The binder covers a mostly helical surface of its target, an HTH MerR-type domain-containing protein from Bacillales. The surface runs from the target's N-terminus, along a helix that mixes hydrophobic and charged side chains, to a cluster of nonpolar residues farther down the chain. Every structure and every effect on binding described here is computed, and none is measured.

Target sequence: MFKIGDFSMLSKVPVKTLRYYDQIDLLKPKQIDQDSGYRYYSAEQLLEVNRIFFLYKELGFTLKQMGQLLREDISVEQIQGMFLLKESEIQQLIEKEQQKLARIKERMHLIKREGCVEKNKRSSSNRLKKQTHHVFSIPWNC

Starting binder, a 64-residue minibinder: MTLREAYRKIERIKRILARAEEAGASVETIARTLERQQNLYTDEERDAILIASTFSSLKRFLGQ

Folding the sequences together gives this model.
């Protein structure tokens, strides 16, 4: 059994966060010493911390959703349902980001078109430099 | 890695950590033991191990 300070070092989770996990029943200490009141954690609970990071940080489940997923009485069908809902949520975020990308591309085309108009107005008296022909100046249809 | 293989691996890791703790292993020894176990696997394999270990219904199905 490890005191909360040692477990914090082992798990790389701050002591304050471990106390919060206990408060919301996400990760409870294995034992509380009646004499000292200190929280004690087991080595196996390091694997539970990894599980929490995976669900929260990698998959984006909320703390409420993790509480539901980690219930002992949750069914396989309920787990599948929660993952399908998360998939749908992520798909909607992808579509929103794709719309943002499309707006950025439209803005780039407007800037490119303005650059072509200004360049055409100036080309009657100037030569363009070679550098406009390389990397990011490679030709648009203008 | 199959989920059944992942389940067997997480159960082995649990036993290794529990035995070390029962033997009075230091904080440093436990940390080193866990790190060694995690380094045996790719990120994808560790994800499969975490999925297999996370859900009680899945654990009952895979462990029985």
């Amino acid at each position: 059994m490890f005191k909360i300070g040692d477990f914090s070092m082992l798990s790389k989770v701050p002591v304050k966060t471990l106390r919060y996990y206990d408060q919301i029943d996400l990760l409870k200490p294995k034992q509380i010493d009646q004499d000292s009141g200190y929280r004690y954690y087991s080595a196996e609970q390091l694997l539970e911390v990894n599980r929490i990071f995976f669900l929260y940080k990698e998959l984006g489940f909320t703390l409420k959703q993790m509480g539901q997923l980690l219930r002992e009485d949750i069914s396989v069908e309920q787990i599948q349902g929660m993952f399908l809902l998360k998939e749908s949520e992520i798909q909607q975020l992808i579509e929103k980001e794709q719309q943002k990308l499309a707006r950025i591309k439209e803005r780039m085309h407007l800037i490119k078109r303005e650059g072509c108009v200004e360049k055409n107005k100036r080309s009657s008296s100037n030569r363009l430099k070679k550098q406009t022909h390389h990397v990011f100046s490679i030709p648009w249809n203008c | 890695m199959t989920l059944r293989e992942a389940y067997r691996k997480i159960e082995r890791i649990k036993r290794i950590l529990a035995r070390a703790e029962e033997a009075g292993a230091s904080v440093e020894t436990i940390a080193r033991t866990l790190e060694r176990q995690q380094n045996l696997y790719t990120d994808e394999e560790r994800d499969a191990i975490l999925i297999a270990s996370t859900f009680s219904s899945l654990k009952r199905f895979l462990g029985q």

The binder's first helix lies against target A43, E44 and L47, and its second reaches target F2, D6, L10 and L46. Its third helix meets target N50, R51, F54 and L55, while the following loop and fourth helix approach the region from target L69 to F83. Each variant is made from the best design so far and compared with it.

## Variant 1: positions 50 and 60

With L to T at position 50 and R to K at position 60, predicted binding stays about the same. Binder L50, in helix 3, rests against target N50 and F54, and the smaller threonine keeps only F54. Binder R60, in helix 4, just grazes target E72, and lysine finds no lasting partner. The lost contacts seem to cost little, although the two edits cannot be judged separately. The starting design remains the best so far.

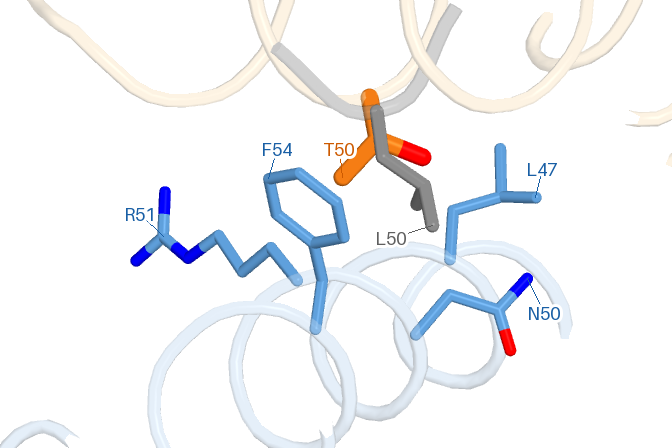
L to T at binder position 50, with the old side chain in gray, the new one in orange, and target L47, N50, R51 and F54 in blue. Only one of the repeated predictions is pictured each time, with dashes for its possible hydrogen bonds; the description keeps to bonds found in a majority of the models.

## Variant 2: position 17

What L to I at position 17 produces is weaker predicted binding. Binder L17, in helix 1, lies against target A43 and L47. With isoleucine, the binder cannot be placed reliably on the target, so there are no new contacts to read. Isoleucine is just as hydrophobic but branches closer to the backbone, which suggests that shape matters here.

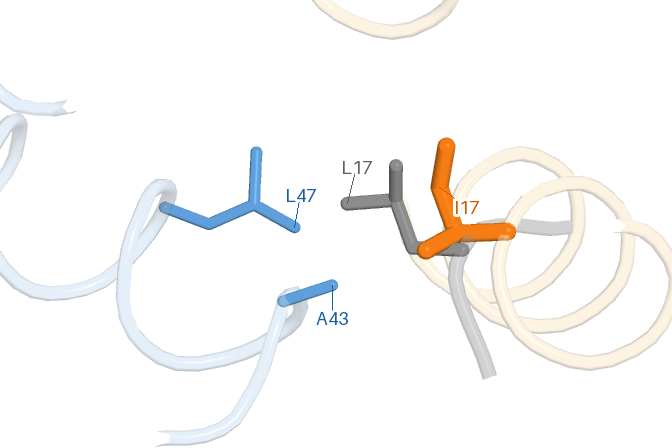
L to I at binder position 17, beside target A43 and L47.

## Variant 3: positions 14 and 17

Combining K to P at position 14 with L to F at position 17 is likely a setback for binding. Binder K14 leans on target E44 and L47, and binder L17 on A43 and L47; the variant's own arrangement is uncertain. Proline lacks the backbone NH that a helix uses for hydrogen bonding, and phenylalanine adds a bulky ring. Either could disturb the way helix 1 sits.

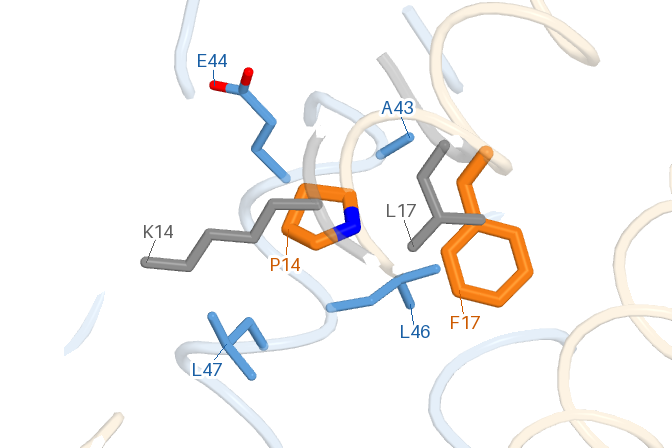
K to P at binder position 14 and L to F at position 17, near target A43, E44, L46 and L47.

## Variant 4: position 50

Introducing L to F at position 50 is expected to lower binding. The binder's leucine touches target N50 and F54, whereas phenylalanine leaves the model without a trustworthy complex. An aromatic neighbor does not guarantee a good fit for another ring. Since threonine was tolerated here, the space may simply favor a more compact side chain.

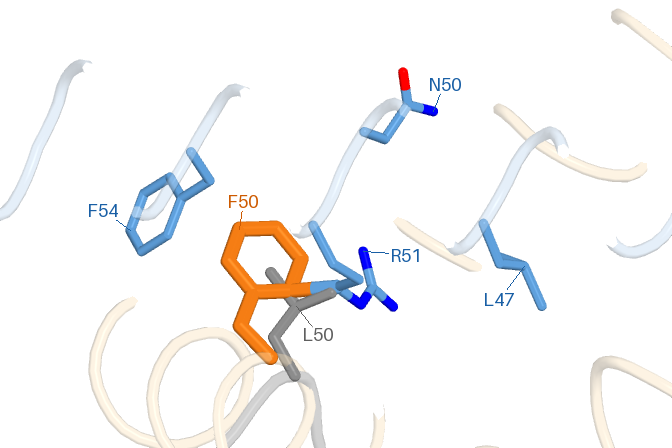
L to F at binder position 50, among target L47, N50, R51 and F54.

## Variant 5: position 21

For E to Y at position 21, modelled binding deteriorates sharply. Binder E21, in helix 1, hydrogen-bonds to the backbone of target M1 and A43 and nestles against S42 and A43. The tyrosine variant has no dependable placement. A carboxylate can accept hydrogen bonds through both its oxygens, an arrangement that a single hydroxyl on a large ring probably cannot reproduce.

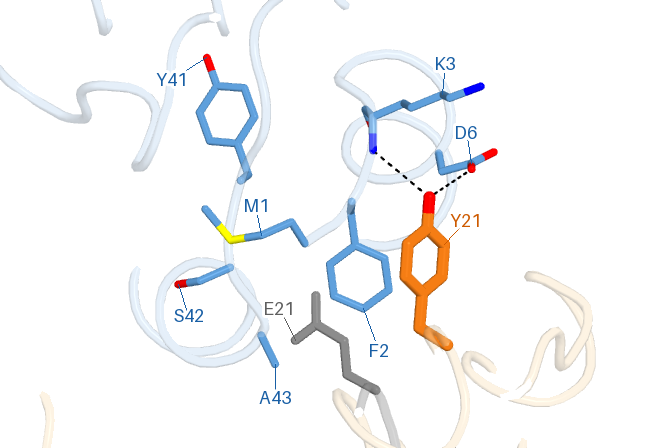
E to Y at binder position 21, with target M1, F2, K3, D6, Y41, S42 and A43.

## Variant 6: position 17

The edit L to E at position 17 produces much weaker predicted binding. The binder gives up leucine's contact with target A43 and L47, and no clear binding mode emerges. Glutamate would put a negative charge against nonpolar side chains, close to the target's acidic E44. Taken with the isoleucine result, this suggests that the site needs both leucine's hydrophobicity and its shape.

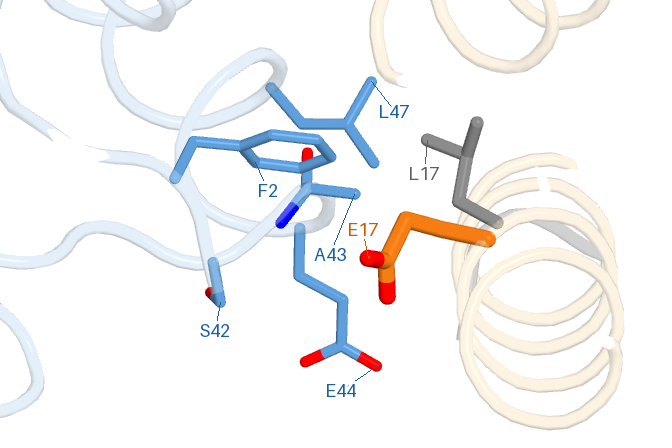
L to E at binder position 17, with the variant laid onto the earlier design's pose near target F2, S42, A43, E44 and L47.

## Variant 7: position 55

F to M at position 55 is likely a major setback for binding. Binder F55, in the loop after helix 3, sits among target L69, I79 and F83. With methionine, the binder's position on the target is unresolved. Methionine is nonpolar too, but its slim, flexible chain may be a poor substitute for a broad, rigid ring in this cluster.

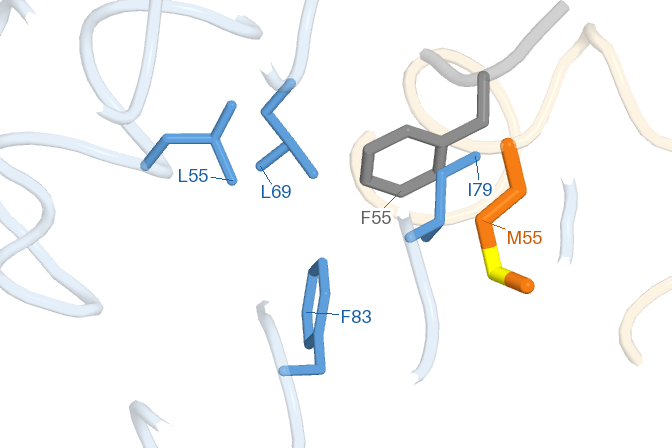
F to M at binder position 55, near target L55, L69, I79 and F83.

## Variant 8: position 21

Introducing E to K at position 21 is predicted to lower binding greatly. Binder E21 bonds to the backbone of target M1 and A43, while the lysine variant yields no credible complex. Lysine reverses the charge and can only donate hydrogen bonds through its side chain. If the target presents backbone NH groups here, as the glutamate contacts suggest, lysine cannot pair with them.

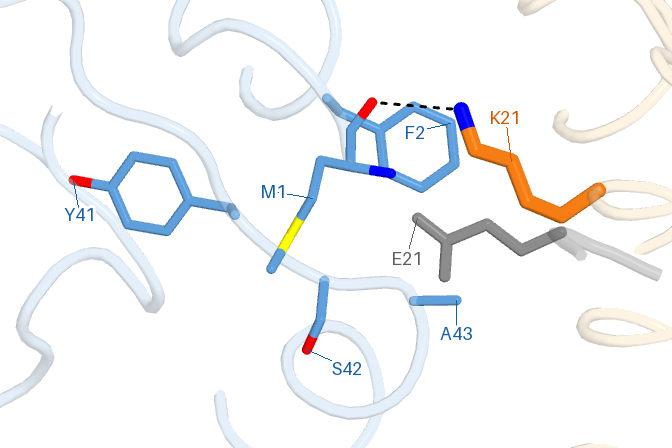
E to K at binder position 21, beside target M1, F2, Y41, S42 and A43.

## Variant 9: position 21

With E to W at position 21, computed binding deteriorates severely. Again the binder loses the carboxylate that engages target M1 and A43, and again its placement is in doubt. Tyrosine, lysine and tryptophan differ widely, yet all fare badly, so their shared lack of that carboxylate is the simplest explanation.

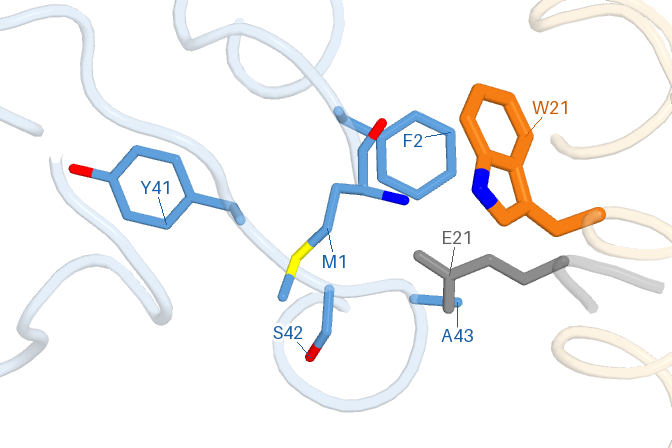
E to W at binder position 21, beside target M1, F2, Y41, S42 and A43.

## Variant 10: position 54

What T to L at position 54 produces is much tighter predicted binding. Binder T54, at the end of helix 3, touches target R51 and L55. Leucine keeps R51 and trades L55 for F83. Its longer, nonpolar side chain plausibly suits the hydrophobic cluster better, and leucine also favors a helix more than threonine does.

Other contacts shift as well. Binder S53 gains a hydrogen bond to target R51, binder L50 settles against that same arginine, and binder E21 reaches target F2. Meanwhile binder F55 leaves target L69 and F83, and binder S56 loses its hydrogen bond to target E72. This variant becomes the best design so far, and L54 is carried forward.

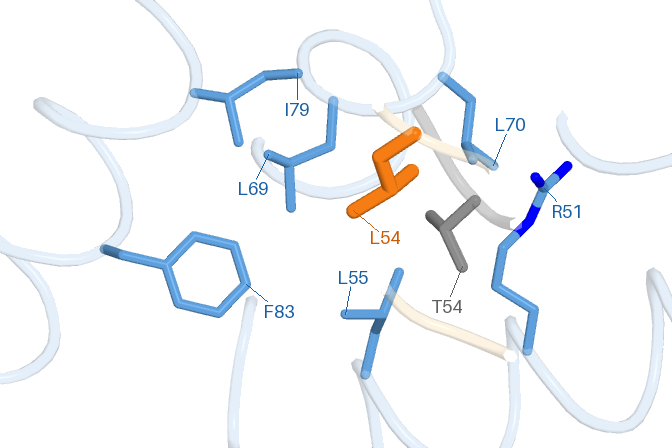
T to L at binder position 54, with target R51, L55, L69, L70, I79 and F83.

## Variant 11: position 50

L to R at position 50 is likely a serious setback for binding. Binder L50 now contacts target N50, R51 and F54, and arginine retains only F54. Elsewhere, binder L54 picks up target L55, and binder E21 loses target F2. Threonine also kept only F54 at little apparent cost, so the likelier trouble is a long, positive side chain next to target R51. The edit is dropped.

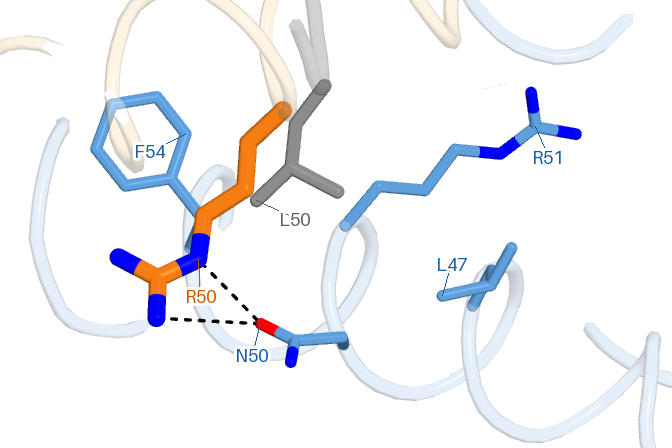
L to R at binder position 50, among target L47, N50, R51 and F54.

## Variant 12: positions 4 and 34

Introducing R to L at position 4 together with L to W at position 34 is expected to raise binding. Binder position 4, in helix 1, has no persistent target contact before or after. In helix 2, binder L34 touches only target L46, whereas tryptophan spreads across L46, L47 and N50. Binder Q38 gains a hydrogen bond to target N50, and binder L54 meets target L55. In exchange, binder L17 loses target L47, and binder I30 loses target A43.

The broad indole ring offers a plausible explanation, but neither edit is tested alone, so the gain belongs to the pair. Both are carried forward in the new best design so far.

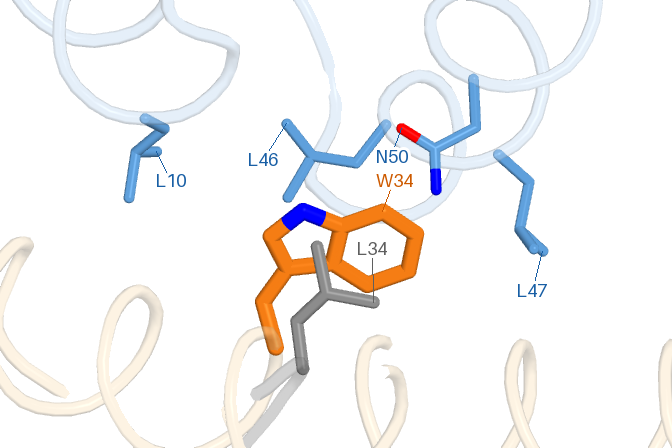
L to W at binder position 34, with target L10, L46, L47 and N50.

## Variant 13: positions 13 and 17

For I to H at position 13 with L to F at position 17, predicted binding deteriorates steeply. Binder H13 touches target L47, as isoleucine did, and binder F17 touches target A43, as leucine did. The only loss is between binder K14 and target L47, which hardly explains so large a drop. Histidine's polarity or phenylalanine's bulk may be at fault, and neither edit is kept.

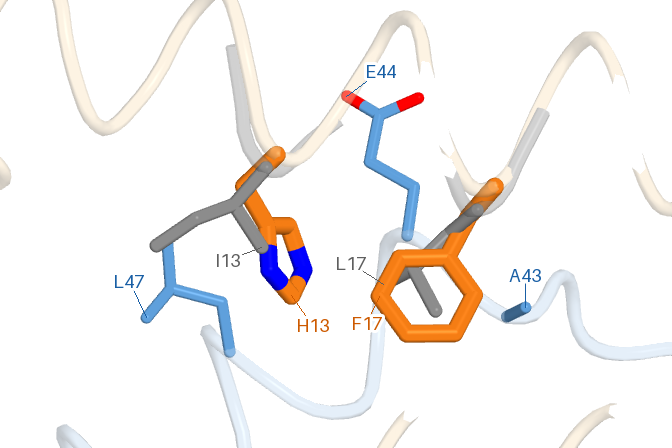
I to H at binder position 13 and L to F at position 17, near target A43, E44 and L47.

## Variant 14: position 10

The edit I to A at position 10 produces tighter modelled binding. By this stage binder I10, in helix 1, only skims target L47, and alanine does the same. The changes lie elsewhere: binder I30 regains target A43, and binder L50 reaches target L47, while binder I13 loses it. A small, helix-favoring residue may let the binder settle more comfortably. A10 is carried forward, and this is now the best design so far.

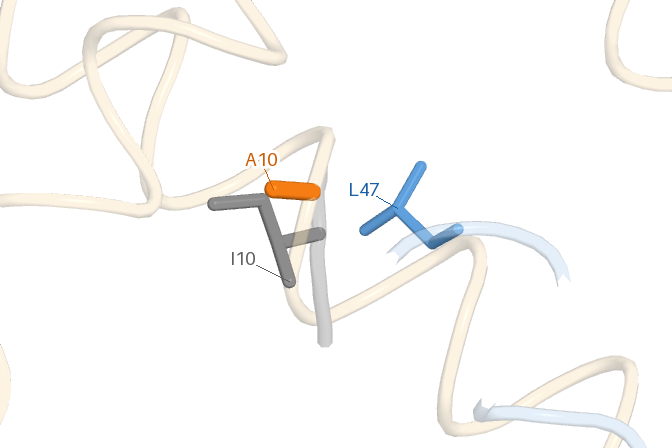
I to A at binder position 10, beside target L47.

## Variant 15: positions 10 and 53

Pairing A to D at position 10 with S to A at position 53 is likely a setback for binding. Binder D10 remains at the fringe of target L47. Binder S53, in helix 3, hydrogen-bonds to target R51 through both side chain and backbone, whereas alanine merely rests against it. Target L47 also regains binder I13 and loses binder L50. The added charge and the missing hydrogen bonds are both possible causes, and the pair is set aside.

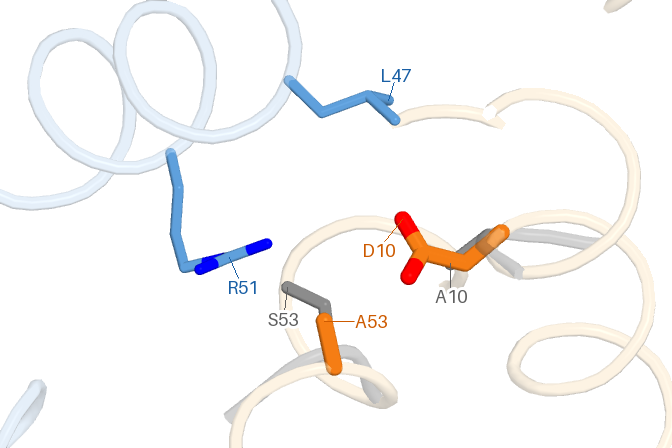
A to D at binder position 10 and S to A at position 53, with target L47 and R51.

## Variant 16: position 10

Introducing A to D at position 10 alone is predicted to lower binding. Aspartate, like alanine, scarcely reaches target L47, which again exchanges binder L50 for binder I13. Aspartate is small but charged and a poor helix former, so alanine's advantage probably involves more than size. This edit alone is enough to cause a decline, which leaves the value of binder S53 unsettled. Alanine stays.

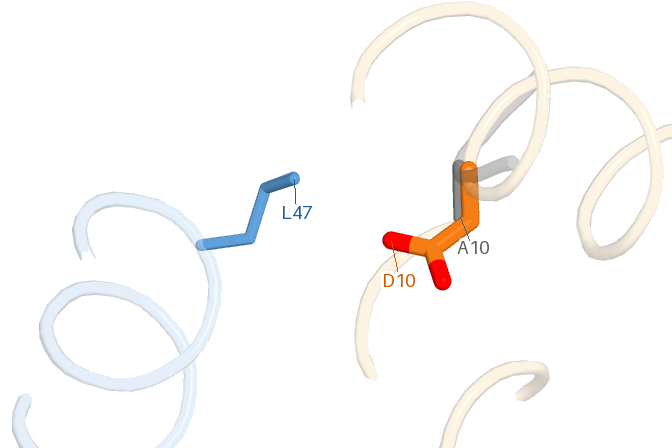
A to D at binder position 10, beside target L47.

## The resulting design

The overall best is variant 14, which carries R to L at position 4, I to A at position 10, L to W at position 34 and T to L at position 54. Its interface is modelled with confidence, and its predicted binding is far better than that of the starting design.

Final binder sequence: MTLLEAYRKAERIKRILARAEEAGASVETIARTWERQQNLYTDEERDAILIASLFSSLKRFLGQ

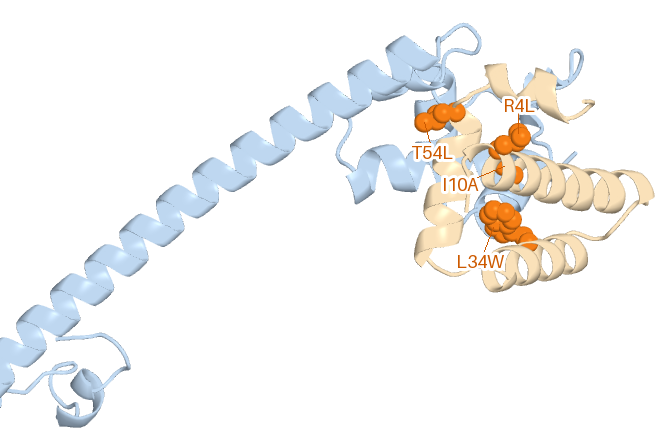
The whole final complex, with the target in pale blue, the binder in pale orange and the side chains that differ from the start as orange spheres.

## What this target wants

Near the target's N-terminus, the predictions favor glutamate at binder position 21, bonded to the backbone of target M1 and A43, and leucine at position 17, against target A43. Binder V27 and I30 cover target F2 and L10, though neither is varied here.

Along the central helix, they favor a compact, uncharged residue at binder position 50, where leucine meets target L47, N50, R51 and F54. Tryptophan at position 34 spans target L46, L47 and N50, with the caveat that it arrives alongside leucine at position 4. Binder Q38 and S53 add hydrogen bonds to target N50 and R51, respectively. At the rim, position 10 does best with alanine.

At the far hydrophobic cluster, the predictions favor leucine at binder position 54, reaching target L55 and F83, and phenylalanine at position 55, which finishes against target V76 and I79.

They disfavor an aromatic or positive residue at binder position 21, isoleucine or glutamate at 17, phenylalanine or arginine at 50, methionine at 55 and aspartate at 10. Proline at 14, histidine at 13 and phenylalanine at 17 also call for caution, although each is seen only in combination with another edit.